The starting design is a minibinder that rests its second and third helices on a SET domain-containing protein from Gammaproteobacteria.

Target: MLLVAHYVDRSPIEGLGLYCARDLRAGEPVYRYDWRFVMVMSDAEVRALPEPMRESVLRYSFRGRGEARLTGAMYYCADDSRYMNHADQPSTLWIAERNEYVAARDLPAGSELTCDYRDFCEPEDCEFELR

Starting design: SRLPEEQQELIEQLRELLAAPKVDRERFKAIVKQVAEKIKIFNKMLDRAEENGASAAEEAEFEEIMAKEREILRLIARAQQLLQQQ

Here is the predicted structure of the unmutated complex.
């Protein structure tokens, strides 16, 4: 779930992107993973969705990393965090022990919020998740 | 089929895992492997039904299996979050 004032707009990276609506300080919490605000769906469940919703899930979900990936589960964020684009030098950094993304540096209002998709997907999954 | 009963056993094991003061990583891994096998079995059942059609009784069973899969995956996601915090 997003913890900061934000908006969605067109992105020079790809499609839509997520932007901070105020100045952020380095280390400030931006996003916290909360299982209540992430829809978890099986392959079977996604196959049964109407086409527009199935396309959205396939475009904006992630499959996770490690042992739990064996289930084939898809994770779909219930808020605007699903619009966060990938960057190799992202504006947010994952803090595993807090289940949070924090600002990587001071970010003026209007900065695009980006993350490293490798934090939550395996390399073989990144092509469709990066877009 | 026996899949709904087997899924219910996995749900109970996941609830036990989550009730402990700390989530046991080795037990978590073992449960996830069993869940992955059940998901493969169900996906094959769906593939056969897509090819051959399904009766109303089969469709009702598939809905039960999908509902239990969803609960299992939510419990796994919660357990994985707790493991990261430990």
């Amino acid at each position: 779930m997003l913890l900061v004032a934000h908006y969605v707009d067109r992105s020079p990276i790809e499609g839509l992107g997520l932007y901070c609506a105020r100045d952020l300080r380095a280390g400030e919490p931006v996003y916290r993973y909360d299982w209540r605000f992430v829809m978890v769906m099986s392959d079977a469940e996604v196959r049964a969705l109407p086409e527009p919703m199935r396309e959205s899930v396939l475009r904006y979900s992630f499959r996770g990393r490690g042992e739990a990936r064996l289930t084939g589960a898809m994770y779909y964020c219930a808020d605007d965090s699903r619009y966060m684009n990938h960057a190799d030098q992202p504006s947010t950094l994952w803090i595993a022990e807090r289940n949070e993304y924090v600002a990587a540096r001071d970010l003026p209002a209007g900065s695009e919020l980006t993350c490293d998709y490798r934090d939550f997907c395996e390399p073989e999954d990144c092509e469709f998740e990066l877009r | 089929s026996r899949l709904p009963e087997e899924q219910q056993e996995l749900i109970e094991q996941l609830r036990e895992l989550l009730a402990a003061p700390k989530v046991d990583r080795e037990r978590f891994k073992a449960i996830v492997k069993q869940v992955a096998e059940k998901i493969k079995i169900f996906n094959k059942m769906l593939d056969r039904a897509e090819e051959n059609g399904a009766s109303a009784a089969e469709e009702a069973e598939f809905e039960e299996i999908m509902a239990k899969e969803r609960e299992i995956l939510r419990l796994i996601a919660r357990a994985q979050q707790l493991l990261q915090q430990q």

Helix 2 runs past target E67, L70, T71 and A44 and forms salt bridges with target R47. Helix 3 sets L73 against target V40, S42, T71 and A73, then continues toward target W35, Y33 and N99. Residues not marked as the target's belong to the binder.

Every structure and effect on binding here is a computational prediction, not a measurement. Each step modifies the current lead, initially the starting design, and is compared with it.

## Step 1

By your best estimate, does V32N+M66N strengthen, weaken or preserve binding?

Prediction: Weakens it greatly, so the lead stays. In helix 2, N32 trades valine's packing on target E67 for a hydrogen bond to its backbone. In helix 3, M66 lay against target A44, which the shorter, polar N66 only grazes. Lost nonpolar contact is a plausible cause, at either position.

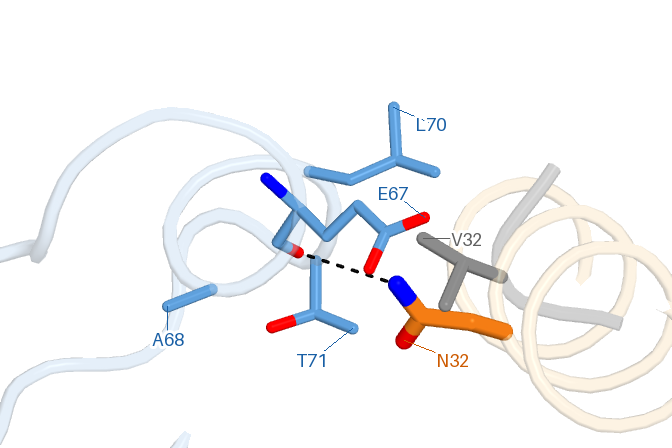
V32N beside target E67, A68, L70 and T71, with the old side chain gray, the new one orange and target residues blue. Here and below, any dashes link polar atoms that lie close in one sampled model; the text counts only contacts that most of the models share.

## Step 2

Does L46D+R78Y+Q81I strengthen or weaken the complex?

Prediction: Weakens it sharply, and the variant is dropped. D46 gives up leucine's packing on target A44 to pair with target R47, while E50 loses its own bridge to that arginine. Y78 leaves target W35, and I81 keeps target Y33 but not N99. The new salt bridge apparently cannot offset these losses.

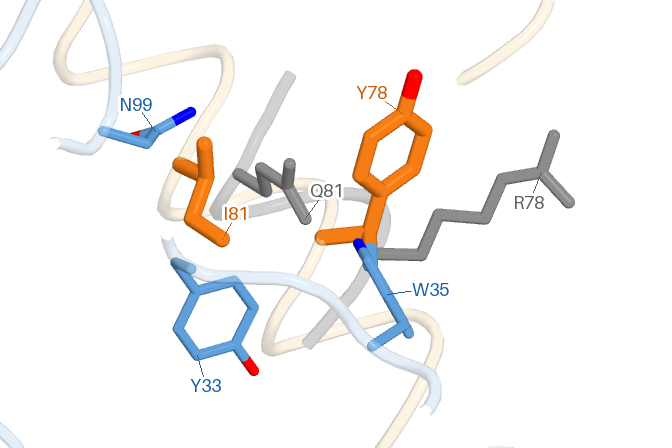
Q81I and R78Y with target Y33, W35 and N99.

## Step 3

Where does D47Y land relative to the current lead?

Prediction: Below it, so D47 stays. The aspartate forms a salt bridge with target R47, whereas the uncharged tyrosine finds no stable partner. L73 also slips off target V40. An acid seems to suit this spot better than a ring.

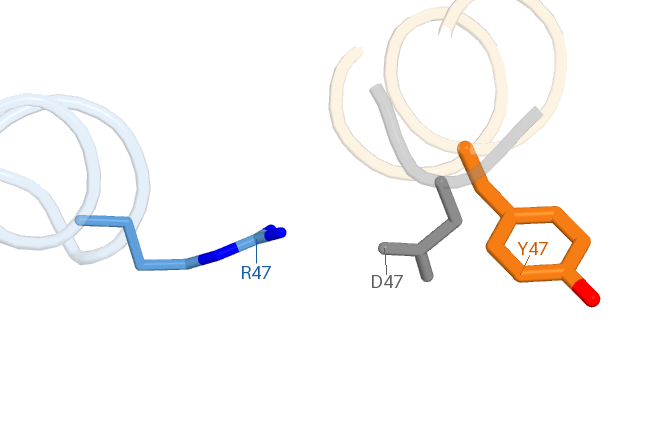
D47Y beside target R47.

## Step 4

Does R70H disrupt association with the target?

Prediction: No, association is promoted, and this becomes the current lead. R70, in helix 3, formed a salt bridge with target E45. H70 both hydrogen-bonds to that glutamate and packs against it. A compact, less flexible side chain may fit better here, even though L73 loses contact with target V40.

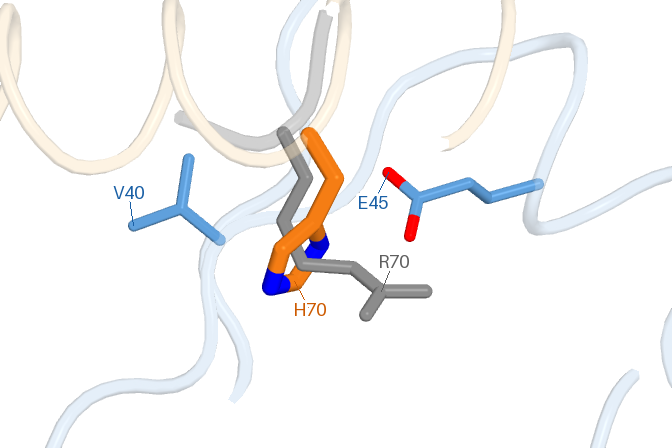
R70H with target V40 and E45.

## Step 5

Does K33R+L46F make this a weaker binder?

Prediction: Not weaker but stronger, and both replacements carry forward. K33 had no lasting contact, while R33 forms a salt bridge with target E67. F46 keeps leucine's contact with target A44 and extends to target R47, whose long side chain offers a surface for the ring. Either change could supply the gain.

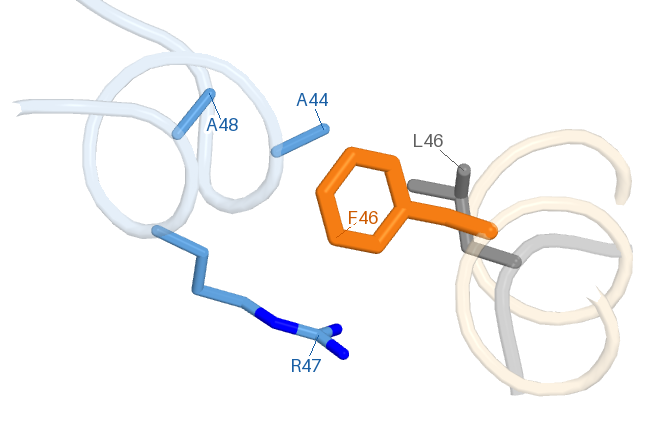
L46F with target A44, R47 and A48.

## Step 6

Would you estimate that F28K+A36R+F42Y strengthens, weakens or preserves binding?

Prediction: Weakens it severely, and the lead stands. In the lead, F28 skims target A68, A36 sits against target L70, and F42 meets target A44. The variant cannot be placed reliably on the target, so its contacts offer no explanation. Crowding by the long, charged R36 is one possibility.

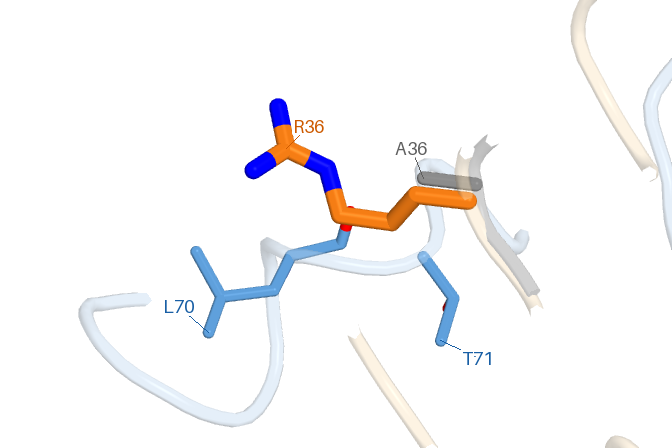
A36R with target L70 and T71.

## Step 7

Is the complex stronger or weaker with R78Q?

Prediction: Neither, so R78 is retained. Arginine and glutamine both lie against target W35 from helix 3. Each has methylene groups that can rest on an aromatic ring, which suggests the positive charge matters little.

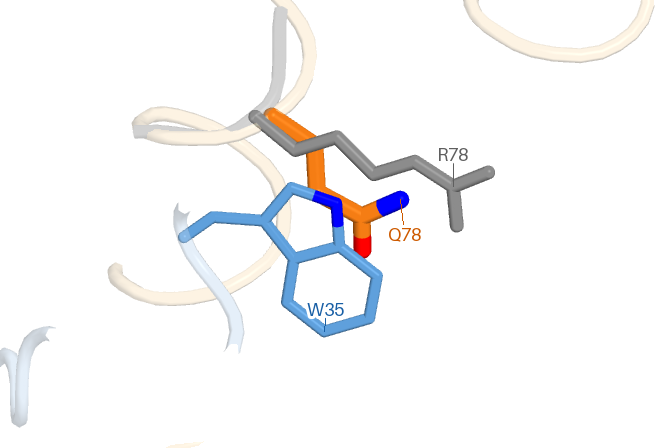
R78Q beside target W35.

## Step 8

How does R33K+A36L rank against the current lead?

Prediction: Far below it, and neither replacement is kept. Returning to K33 removes the salt bridge with target E67. L36 touches target T71 as well as L70, but extra contact need not mean a better fit. The lost bridge, the added bulk or both may be responsible.

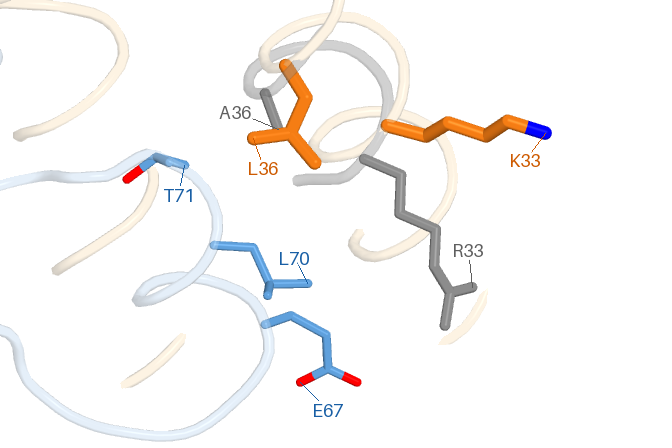
A36L and R33K with target E67, L70 and T71.

## Step 9

Does R33Y+R74Q+Q80E disrupt the association?

Prediction: No, it promotes it, making this the current lead. Y33 exchanges the bridge to target E67 for packing on target L70. Position 74 leaves target W35, and its glutamine hydrogen-bonds to the backbone of target V38 and rests on target V40. E80, like Q80, only brushes the target. L73 adds target M41, while V32 loosens from target E67. The new packing and backbone bond are plausible contributors, but their shares cannot be separated.

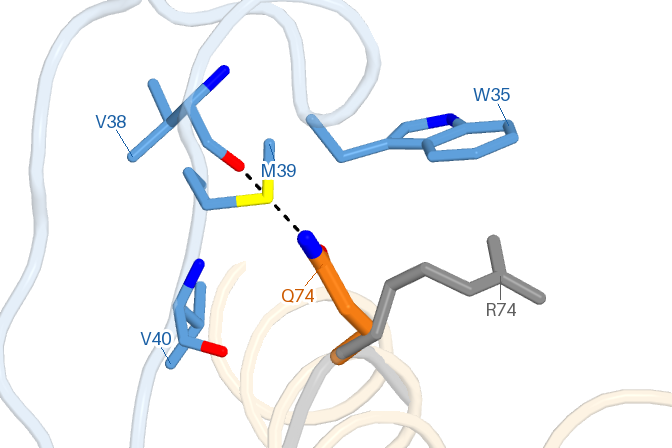
R74Q with target W35, V38, M39 and V40.

## Step 10

Can you tell whether F46L+R78Q makes a weaker binder?

Prediction: Yes, a weaker binder, so the lead holds. F46 spans target A44, R47 and A48, but leucine misses A48. Q78 still meets target W35. Elsewhere, L73 loses target M41 and Q74 its backbone bond. Since R78Q alone was neutral in an earlier lead, losing the ring is the likelier cause.

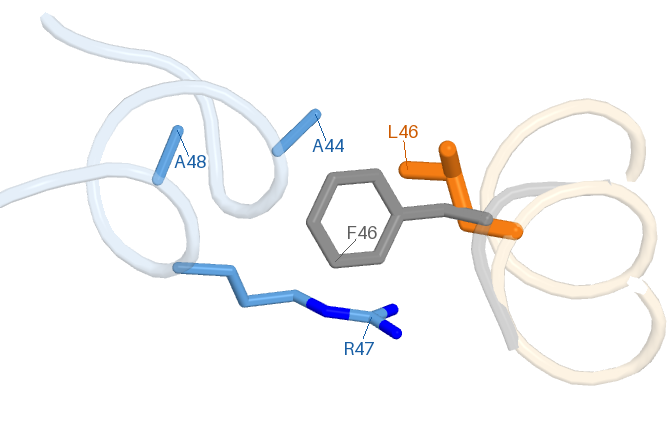
F46L with target A44, R47 and A48.

## Step 11

What is your estimate for V32E+E69S+Q81I: stronger, weaker or preserved binding?

Prediction: Much weaker, and the variant is set aside. E32 reaches target L70, improving on valine's glancing contacts. However, S69 appears too short to keep glutamate's hydrogen bond to target S42, and I81 cannot make glutamine's bond to the backbone of target Y33. M66 also leaves target A44. Any of these losses may contribute.

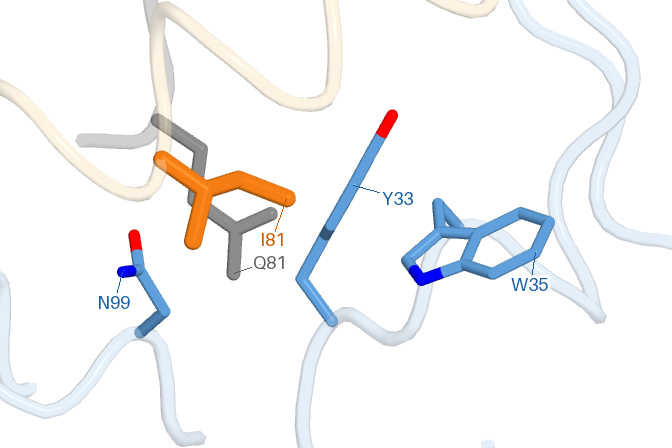
Q81I with target Y33, W35 and N99.

## Step 12

Does A36M strengthen or weaken the complex?

Prediction: Weakens it, so A36 remains. Both side chains contact target L70. With methionine, V32 gains target L70 and E80 gains target A68, but M66 loses target A44. Bulk here may shift how the helices sit, consistent with the setbacks in variants carrying R36 or L36.

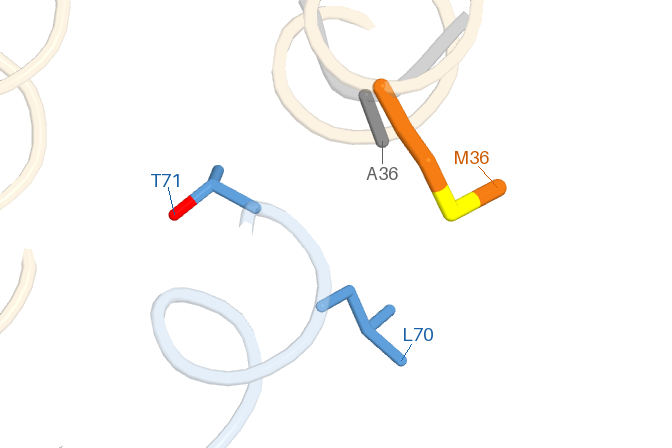
A36M with target L70 and T71.

## Step 13

Where does F28M+L73A fall relative to the current lead?

Prediction: Far below it, leaving the lead unchanged. Position 28 goes from slight contact to nothing steady. L73 fills a patch formed by target V40, M41, S42, T71 and A73, which alanine can scarcely reach. Although A77 gains target V40 and Y75, the emptied patch is probably the main cost.

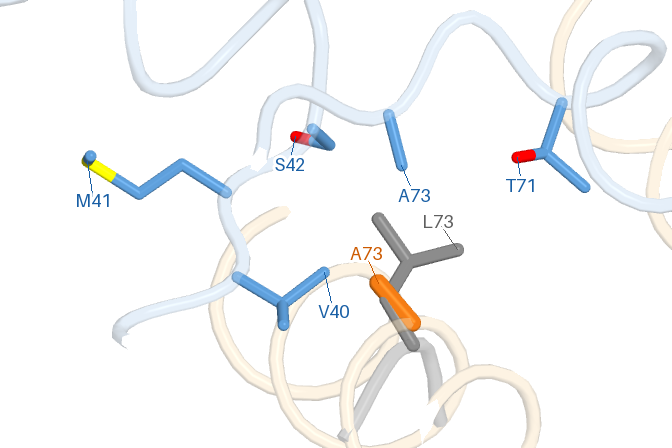
L73A with target V40, M41, S42, T71 and A73.

## Step 14

Does E69Q disrupt association with the target?

Prediction: Yes, severely, so E69 stays. Glutamine still hydrogen-bonds to target S42 but no longer packs against it, and Q74 loses its bond to target V38. A charged carboxylate may accept the serine's hydrogen bond more strongly, though the contacts do not fully explain so large a drop.

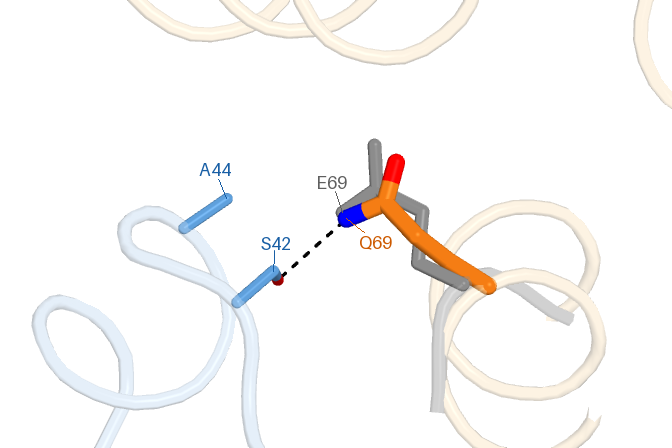
E69Q with target S42 and A44.

## Step 15

Would M66E make this a weaker binder?

Prediction: Yes, much weaker, and M66 is kept. Methionine covers target A44 and A48, whereas glutamate hardly reaches A44. F46 also loses target A44, and H70 and L73 both lose target V40. A charge probably suits these alanines poorly, especially near the acidic target E45. The N66 variant likewise argues for a nonpolar residue.

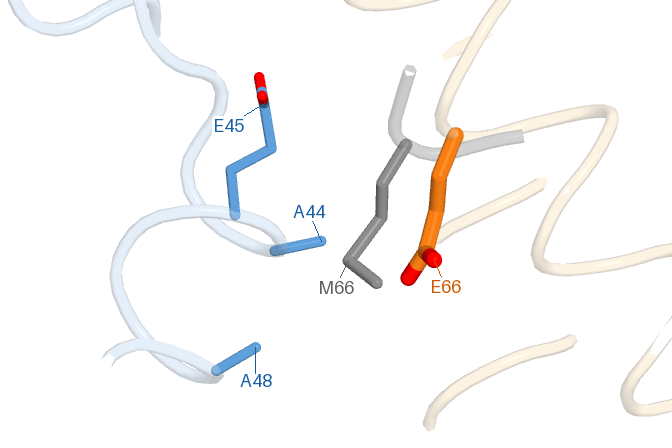
M66E with target A44, E45 and A48.

## Step 16

By your estimate, does I39L strengthen, weaken or preserve binding?

Prediction: Preserves it, and the lead keeps I39. Both isomers pack on target T71 from helix 2, so either branching pattern seems acceptable. New contacts from V32 to target L70 and E80 to target A68 bring no clear benefit.

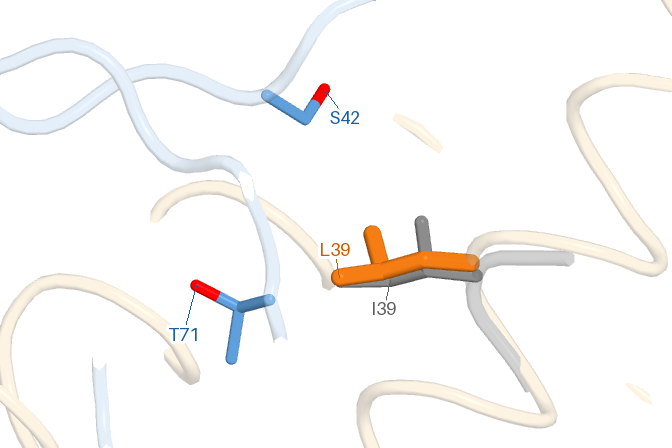
I39L with target S42 and T71.

## Step 17

Is the complex strengthened or weakened by K29M+F46W+E80V?

Prediction: Weakened greatly, and nothing carries forward. M29 still meets target E67, and W46 covers the same target residues as phenylalanine. V80 loses glutamate's faint contacts. Elsewhere, A36 leaves target L70 and Q74 loses its backbone bond. The larger ring may displace the binder, but its effect is not isolated.

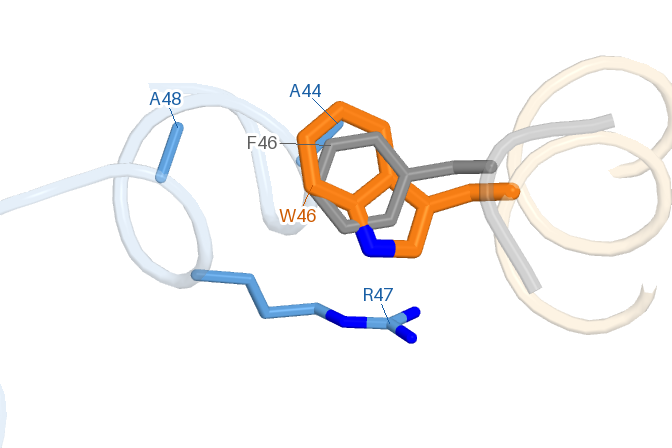
F46W with target A44, R47 and A48.

## Step 18

Where does V32I+A77V land against the current lead?

Prediction: Below it, so the lead is retained. Both larger side chains turn light touches into packing, I32 on target A68 and L70, and V77 on target Y33, V40 and Y75. Yet Q74 loses both target V38 and V40, suggesting that the added bulk displaces a more useful interaction.

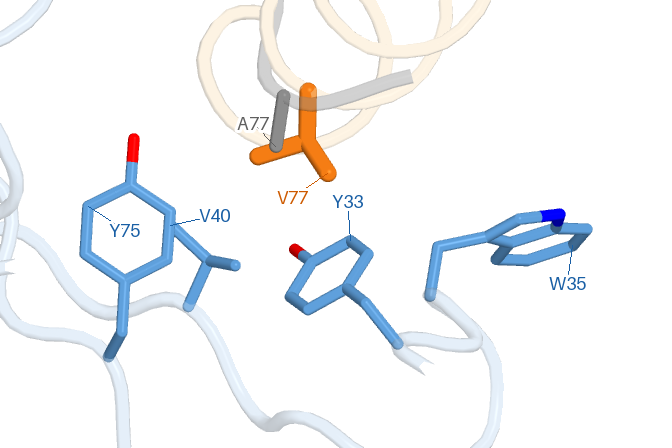
A77V with target Y33, W35, V40 and Y75.

## What the target favors

The best design is the lead from step 9, which differs from the start by K33Y+L46F+R70H+R74Q+Q80E. It is predicted to bind far better, with a confidently modelled interface.

Final design: SRLPEEQQELIEQLRELLAAPKVDRERFKAIVYQVAEKIKIFNKMFDRAEENGASAAEEAEFEEIMAKEHEILQLIARAEQLLQQQ

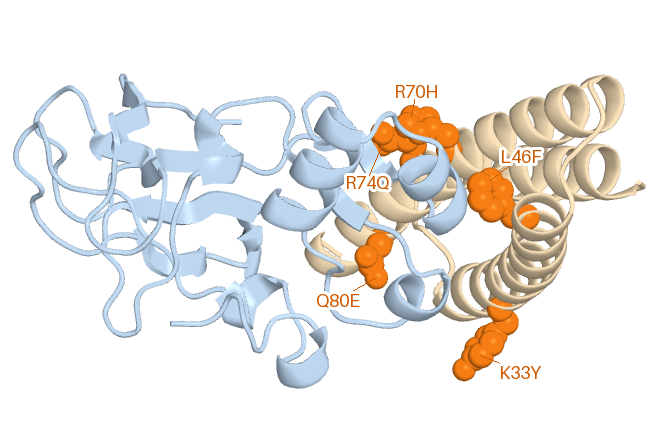
The final complex, with the target pale blue, the binder pale orange and side chains that differ from the start as orange spheres.

The predictions favor a nonpolar center, with L73 filling the patch around target V40, and M66 and F46 covering target A44 and A48. Toward target L70 and T71, they favor a small residue at 36 and isoleucine or leucine at 39. Y33 adds packing there, though its own contribution is untested.

Around this center, the preferred polar contacts are D47 with target R47, E69 with target S42, and H70 with target E45 and the backbone of target V40. Q74 and Q81 also bond to the target's backbone, with less direct evidence of their value. Position 78 accepts arginine or glutamine against target W35.

The predictions argue against a polar residue at 66, removing the acid at 47 or 69, and enlarging 36. Variants that shrink 73, enlarge 32 and 77, or replace F46 also fare worse, though each involves several replacements. Added contact does not reliably help, particularly when it costs established packing or hydrogen bonds.